# Fitting a helix to a Streptomyces carrier domain

How does a small helical protein grip a surface where greasy side chains lie among polar and charged ones? Covering a hydrocarbon releases water and is generally favorable, but burying a polar group without a partner is costly. That is the problem posed by this site on a carrier domain-containing protein from Streptomyces, which we approach with a 65-residue minibinder.

Target sequence: MEYLGATVEELRELPPHEFRKAVEALVAQEFRTALYMTEDEELPLDVGFFDLGLTSLRLSDIKQVLETRLQQEIDIAVLFRRPTVGQLIDYLSGE

Starting binder: SLVRVVRRIKDAIMRIIKTAAALAKASGDPARYEPVLDRLTEIYFHVAVLYDQLREEEARRRARQ

A model of the two together, with the target as the first chain:
């Protein structure tokens, strides 16, 4: 199933395992786009957002996109306490 | 300049956060102070975004010259 085209309603109906996969796909897409990476490039999941070269402004843009796609507010403090892509995926997936 | 003023404010907020974190650690119960640190971090983030916006606008002005 291709999660990148799913509506939020379709995502909310997914079982927890599939919901996590959808979150992984959505988050990775936004970070790859912001970092000018191709689909073939491996996105580091354990490197801090600012160590990847993101500015606060770019991270804010990503946050807004993800909040819109998931209809879920993302706590700014969480982004600083858990500052990696993998940690953000865990947060958004309910972990 | 406006960029430099906002940078100074951003840096001052970070110093406040570091002081608050040190006080929380010294208290022996740092989890109790987490809501305060979270709110300060939110303030910092908003100012840092403003700083980045002003820097990008300055860069765009120079590119048009």
């Amino acid at each position: 199933m291709e999660y990148l085209g799913a509506t939020v309603e379709e995502l909310r109906e997914l079982p927890p395992h599939e919901f996590r996969k959808a979150v992984e796909a959505l988050v990775a897409q936004e970070f790859r786009t912001a970092l000018y990476m191709t689909e073939d490039e491996e996105l580091p999941l354990d490197v801090g957002f600012f160590d990847l070269g993101l500015t606060s402004l770019r991270l804010s843009d990503i946050k807004q996109v993800l909040e819109t796609r998931l209809q879920q507010e993302i706590d700014i403090a969480v982004l600083f306490r858990r500052p990696t892509v993998g940690q953000l995926i865990d947060y958004l997936s309910g972990e | 300049s406006l960029v430099r003023v906002v940078r100074r404010i951003k840096d001052a907020i970070m110093r406040i956060i570091k002081t608050a974190a040190a006080l929380a650690k010294a208290s022996g119960d740092p989890a109790r102070y987490e809501p305060v640190l979270d709110r300060l971090t939110e303030i910092y983030f908003h100012v840092a975004v403003l700083y980045d916006q002003l820097r990008e606008e300055e860069a765009r002005r120079r590119a048009r010259q």

The target offers two short helical stretches. One holds Ser56, Leu57, Arg58, Leu59 and Ser60, just after the loop residue Thr55. The other holds Ile76, Ala77, Phe80 and Arg81, with Asp75 nearby. The binder lays its second helix across both.

All structures and outcomes here are computed, so however believable an effect on binding seems, nobody has measured it. Each step makes one substitution in the working design, the best so far, and is judged against it.

## Step 1: T41I

What happens when isoleucine replaces Thr41 in the binder's second helix? Predicted affinity increases sharply. Both residues pack against the target's Phe80, so the partner stays the same while the chemistry changes. Isoleucine keeps threonine's branching near the backbone but trades the hydroxyl for hydrocarbon, which probably makes a snug, nonpolar match for the ring. T41I enters the working design.

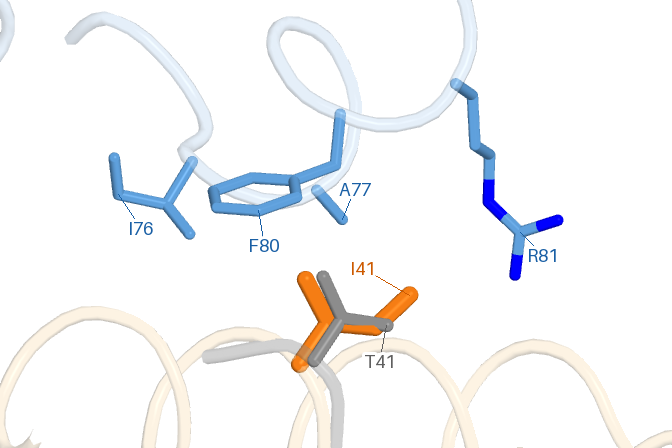
T41I beside target Ile76, Ala77, Phe80 and Arg81, with the old side chain gray, the new one orange and target residues blue. Here and below, any dashes link polar atoms that lie close in one sampled model; the description keeps to bonds found in a majority of the models.

## Step 2: F45H

Can histidine stand in for Phe45, one turn along the same helix? Predicted affinity decreases steeply. Phenylalanine spans both target stretches, touching Ser56, Ser60, Ile76 and Phe80, whereas histidine reaches only Ser60 and Ile76. Elsewhere, binder Ile41 gains contact with target Ala77, and binder Glu34 loses its salt bridge to target Arg81. The smaller, more polar ring seems to fill this space poorly, and Phe45 stays.

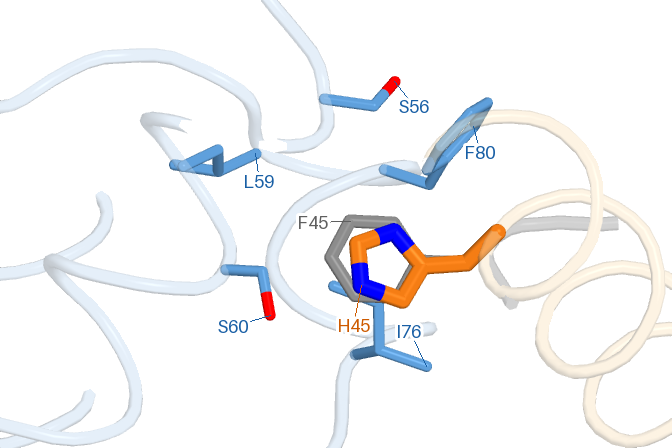
F45H among target Ser56, Leu59, Ser60, Ile76 and Phe80.

## Step 3: D38E

Does it matter if the binder's Asp38 grows by one carbon? Predicted affinity is essentially unchanged. Glutamate, like aspartate, rests on the target's Ala77 and forms a salt bridge with its Arg81, though it also comes near the like-charged Asp75. Either acid appears able to serve the arginine, and the working design keeps Asp38.

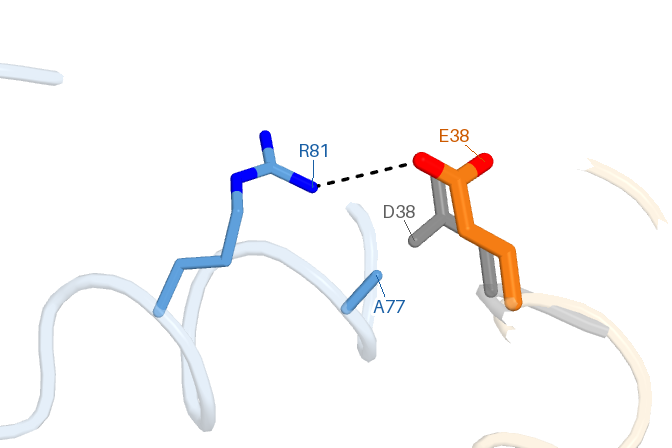
D38E next to target Ala77 and Arg81.

## Step 4: A48L

And if Ala48, also in the second helix, becomes leucine? The result is a large decrease in predicted affinity. Alanine only grazes the target's Ser56, and with leucine the binder can no longer be placed reliably. A light contact need not mean spare room: the larger side chain may hold the helix away from the target. Ala48 remains.

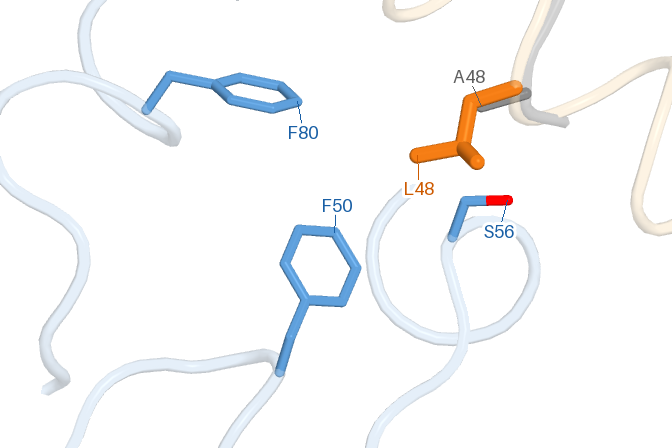
A48L with target Phe50, Ser56 and Phe80.

## Step 5: Y44P

How does the binder respond to proline in place of Tyr44? Predicted affinity decreases heavily. Tyrosine lies against the target's Phe80, while the proline variant has no dependable docked arrangement. Proline lacks the backbone NH that a helix uses for hydrogen bonding, so it may distort the very helix that carries the interface. The substitution is dropped.

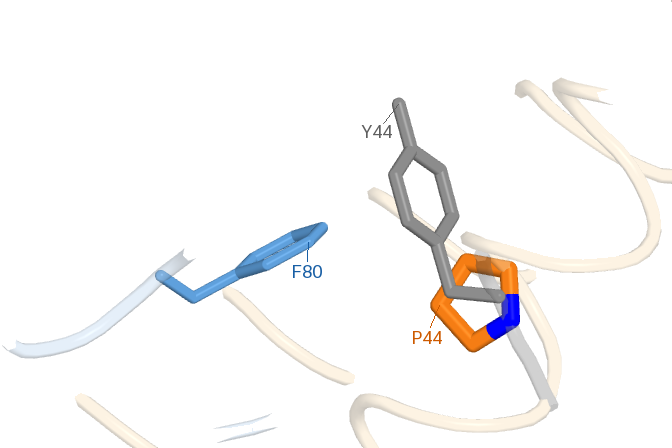
Y44P beside target Phe80.

## Step 6: F45R

What about arginine at the binder's position 45? A steep decrease in predicted affinity follows. Phenylalanine's contacts across the two target stretches give way to an uncertain binding mode. Arginine is long enough to reach, but it probably brings a charge into a place where shedding water is costly. The working design retains Phe45.

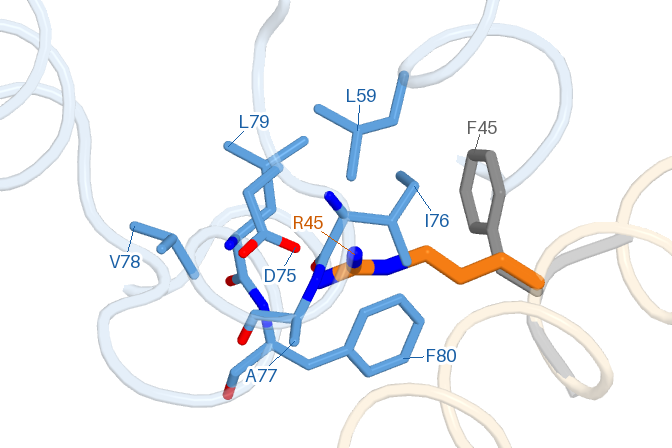
F45R overlaid on the earlier design's pose, with target Leu59, Asp75, Ile76, Ala77, Val78, Leu79 and Phe80.

## Step 7: Y44D

Could aspartate take the place of the binder's Tyr44? Here predicted affinity decreases greatly. Where tyrosine leaned on the target's Phe80, no trustworthy complex now emerges. A carboxylate is a poor neighbor for the face of an aromatic ring, and aspartate is also unfavorable in the middle of a helix. Either could contribute, and Tyr44 is kept at this step.

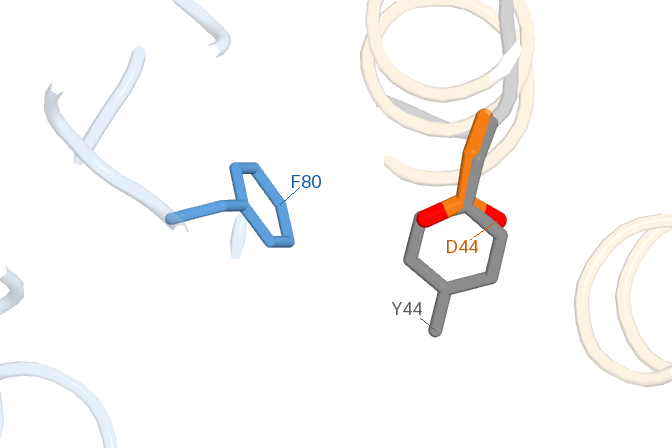
Y44D overlaid on the earlier design's pose, near target Phe80.

## Step 8: F45I

Is isoleucine a substitute for the binder's Phe45? Predicted affinity decreases by a wide margin. The side chain remains hydrophobic, yet the model cannot settle where the binder sits. A short, branched chain presumably cannot reproduce the flat ring's reach from the target's Ser56 to its Ile76. We leave phenylalanine in place.

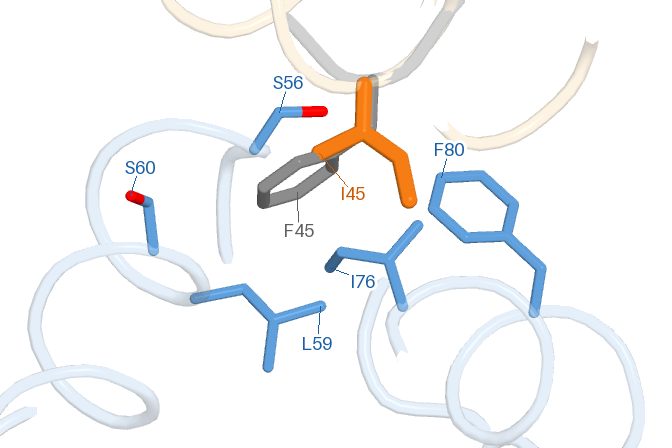
F45I overlaid on the earlier design's pose, among target Ser56, Leu59, Ser60, Ile76 and Phe80.

## Step 9: E42H

What follows when Glu42, in the binder's second helix, becomes histidine? Predicted affinity plainly decreases. Both residues pack on the target's Ile76, and histidine adds a hydrogen bond to its Asp75, while binder Ile41 picks up target Ala77. These apparent gains do not explain the result, and they show why a new hydrogen bond is no guarantee of improvement. Glu42 stays.

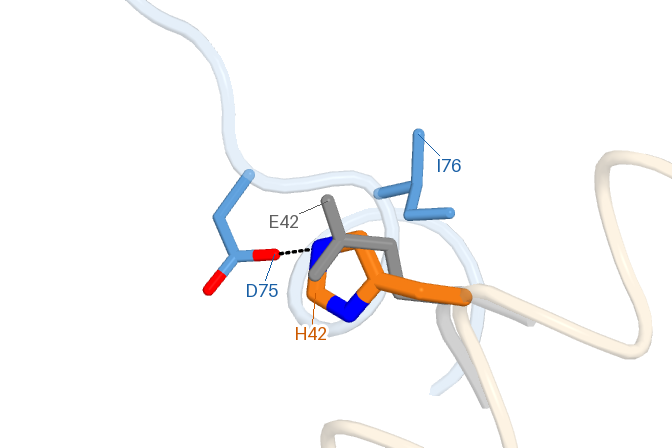
E42H beside target Asp75 and Ile76.

## Step 10: Q53D

Farther along that helix, what does aspartate do in place of Gln53? It brings a large decrease in predicted affinity. Glutamine rests against the target's Leu57, but the variant's position on the target is unresolved. Aspartate offers less hydrocarbon and holds a charge close to the backbone, which probably suits a leucine neighbor badly. Gln53 is retained.

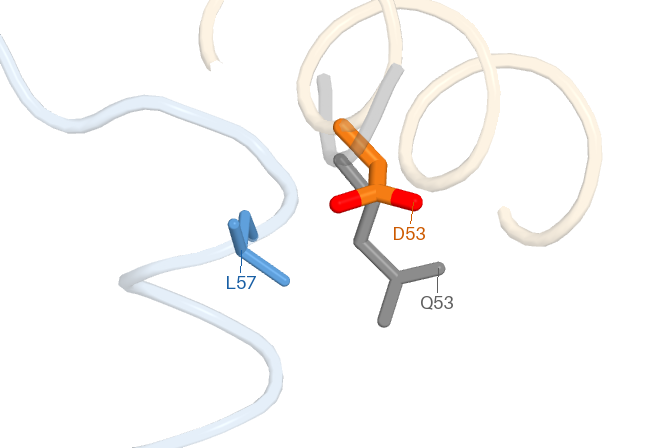
Q53D next to target Leu57.

## Step 11: F45E

How does glutamate fare at the binder's position 45? Predicted affinity decreases drastically. No reliable arrangement replaces phenylalanine's packing on the target's Ser56, Ser60, Ile76 and Phe80. Since both signs of charge have now fared badly, the likely trouble is the loss of the ring together with the cost of burying a charge. The substitution is discarded.

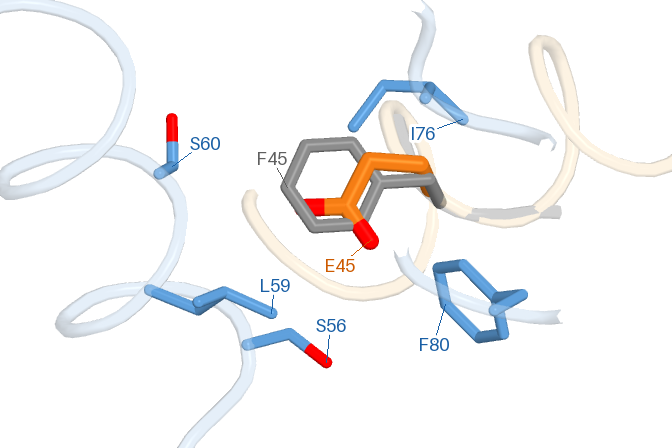
F45E overlaid on the earlier design's pose, among target Ser56, Leu59, Ser60, Ile76 and Phe80.

## Step 12: R55N

Suppose the binder's Arg55 becomes asparagine: what changes? Predicted affinity holds about level. Although this position lies in the second helix, neither residue makes a lasting contact with the target. The positive charge therefore seems to matter little to the interface, and with nothing gained, the working design keeps arginine.

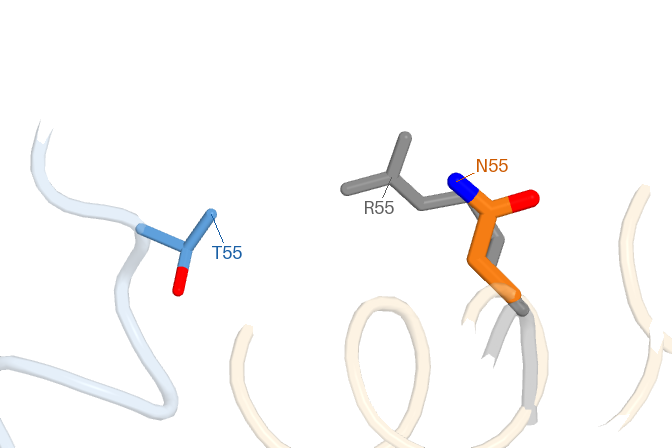
Binder substitution R55N, with target Thr55.

## Step 13: F45L

Would leucine do the job of the binder's Phe45? Predicted affinity decreases severely. Leucine is hydrophobic and comfortable in a helix, but it too leaves the complex poorly defined, where phenylalanine bridged both target stretches. Together with the isoleucine and histidine results, this suggests that the site needs size, flatness and nonpolar character in one side chain. Phe45 stays.

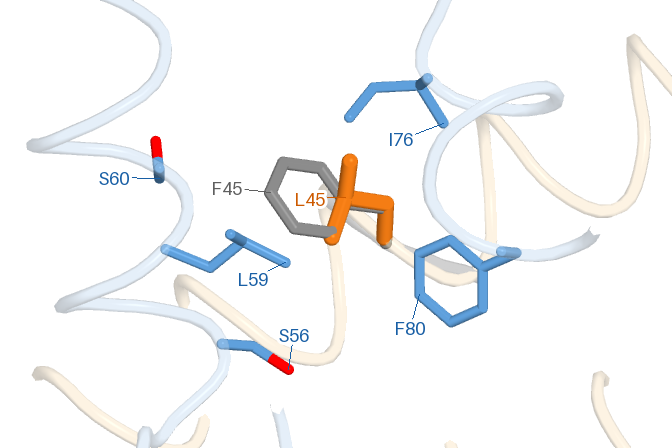
F45L overlaid on the earlier design's pose, among target Ser56, Leu59, Ser60, Ile76 and Phe80.

## Step 14: L37V

What comes of shortening Leu37, early in the binder's second helix, to valine? There is a clear increase in predicted affinity. Both residues merely brush the target's Arg81, but binder Ile41 now also packs on target Ala77. The smaller residue may let the helix settle differently, although that same contact appeared with F45H and E42H and cannot be the whole explanation. L37V joins T41I in the working design.

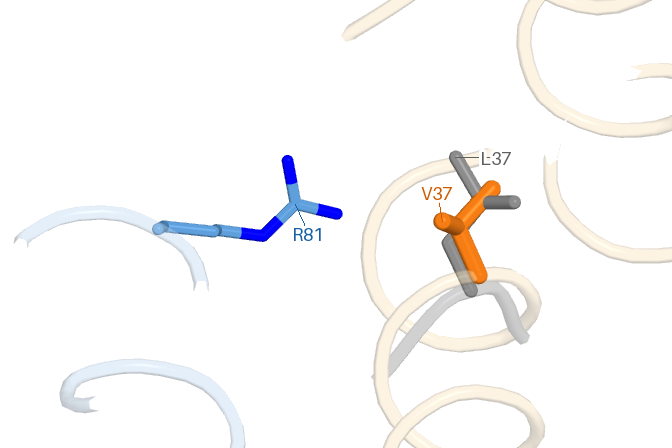
L37V near target Arg81.

## Step 15: Y44H

And histidine in place of the binder's Tyr44? Predicted affinity increases distinctly. Tyrosine packed against the target's Phe80, whereas histidine makes no persistent target contact, so the contacts do not account for the gain. Evidently that packing is dispensable, which suggests that proline and aspartate did harm through their own properties, perhaps by disturbing the helix. Y44H is carried forward.

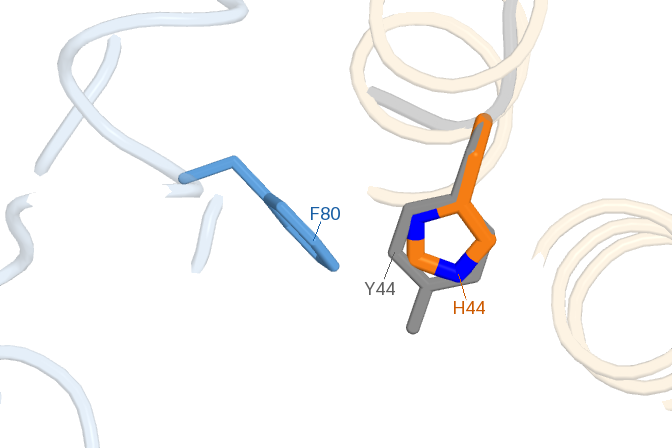
Y44H with target Phe80.

## Step 16: I17V

Turning to the binder's first helix, what if Ile17 becomes valine? Predicted affinity hardly moves. Neither residue touches the target consistently, and although binder Asp38 now sits near the like-charged target Asp75, this has no evident net cost. Losing one carbon away from the interface appears tolerable, but Ile17 is kept.

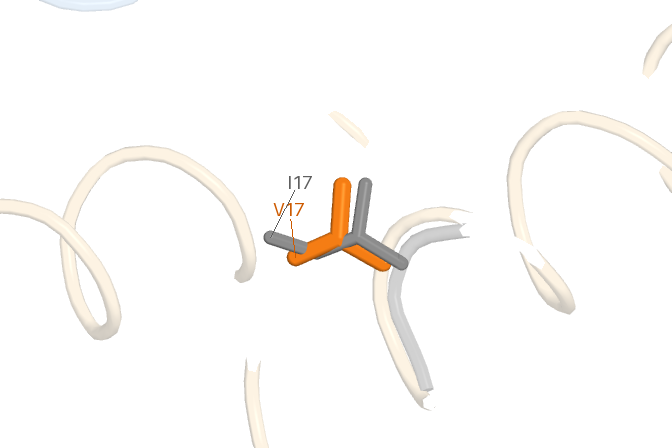
I17V, with no target residue close enough to be drawn.

## Step 17: I41M

How does methionine compare with isoleucine at the binder's position 41? Predicted affinity decreases strongly. Methionine still packs on the target's Phe80, but the surroundings shift. Binder Met14 loses target Phe80, and binder Asp52 loses target Thr55. Meanwhile binder Glu34 and Arg39 form salt bridges to target Arg81 and Asp75, respectively, and binder His46 meets target Ile76.

Those additions do not compensate. The longer, more flexible chain may seat the helix differently, suggesting that isoleucine's compact shape matters along with its greasiness. Ile41 remains.

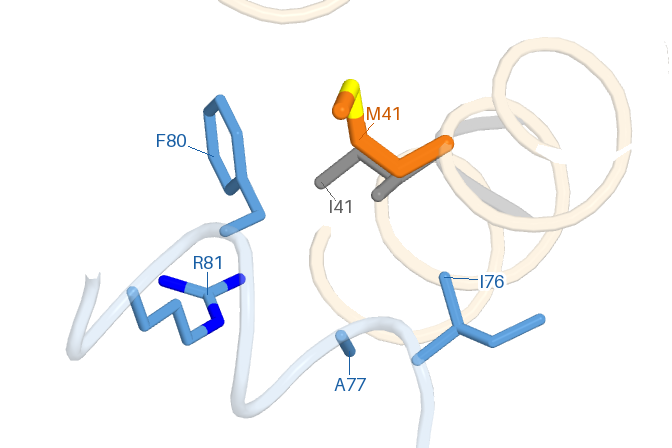
I41M beside target Ile76, Ala77, Phe80 and Arg81.

## Step 18: M14L

What does leucine do in place of Met14, in the binder's first helix? It leaves predicted affinity about where it was. Both side chains pack against the target's Phe80, so this contact seems to accept either of two similarly sized hydrophobic residues. The working design continues with Met14.

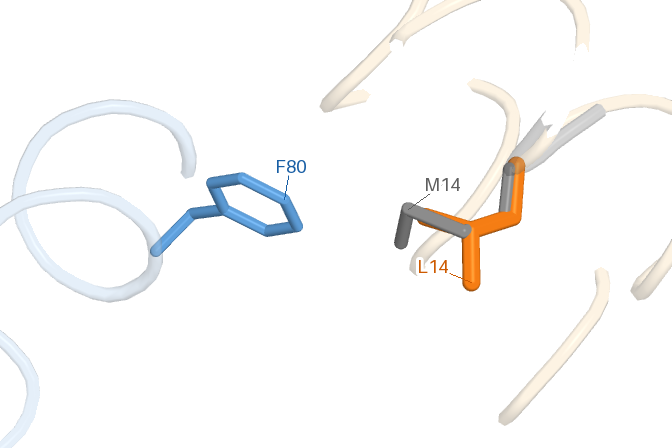
M14L against target Phe80.

## Step 19: I13S

What if its neighbor in the binder, Ile13, becomes serine? Predicted affinity shows no appreciable change. Neither residue has a regular partner on the target, which may be why so different a side chain is tolerated. Binder Asp52 loses its packing on target Thr55 without an obvious penalty. The substitution is not adopted.

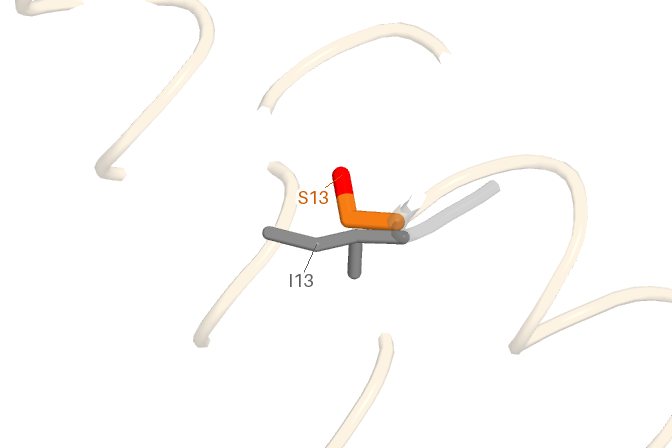
I13S, with no target residue near enough to be shown.

## The resulting design

The best design overall comes from step 15 and combines T41I, L37V and Y44H. Its predicted affinity is far higher than that of the starting binder, and its interface is modelled with confidence.

Final binder: SLVRVVRRIKDAIMRIIKTAAALAKASGDPARYEPVVDRLIEIHFHVAVLYDQLREEEARRRARQ

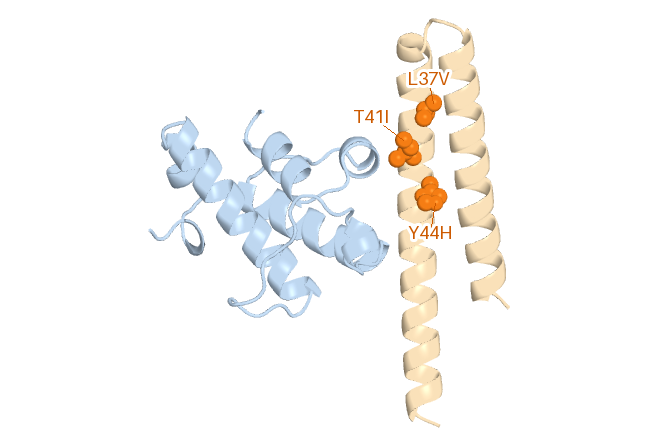
The whole final complex, with the target pale blue, the binder pale orange and the side chains that differ from the start as orange spheres.

## What does this target want from a binder?

The predictions favor a helix with a closely fitted nonpolar center. Binder position 45 calls for phenylalanine, which in the final model packs on target Ser56, Ser60 and Ile76; every alternative tried there, whether aliphatic, polar or charged, fares far worse. Against target Phe80, position 41 favors compact isoleucine over threonine or methionine, while position 14 accepts methionine or leucine.

Toward one end, binder Val49, Asp52 and Gln53 gather around target Leu57. Asp52 also hydrogen bonds to the backbone of target Ser56 and Leu57, and binder Glu56 pairs with target Arg58, although positions 49, 52 and 56 were never varied. Toward the other end, either acid at binder position 38 pairs with target Arg81, and glutamate at 42 is preferred to histidine beside target Ile76.

At the margins, the predictions favor valine over leucine at binder position 37, histidine over tyrosine at 44, and small alanine over leucine at 48. They argue against proline or aspartate at 44, aspartate at 53, and accepting extra salt bridges or hydrogen bonds at the expense of the central fit.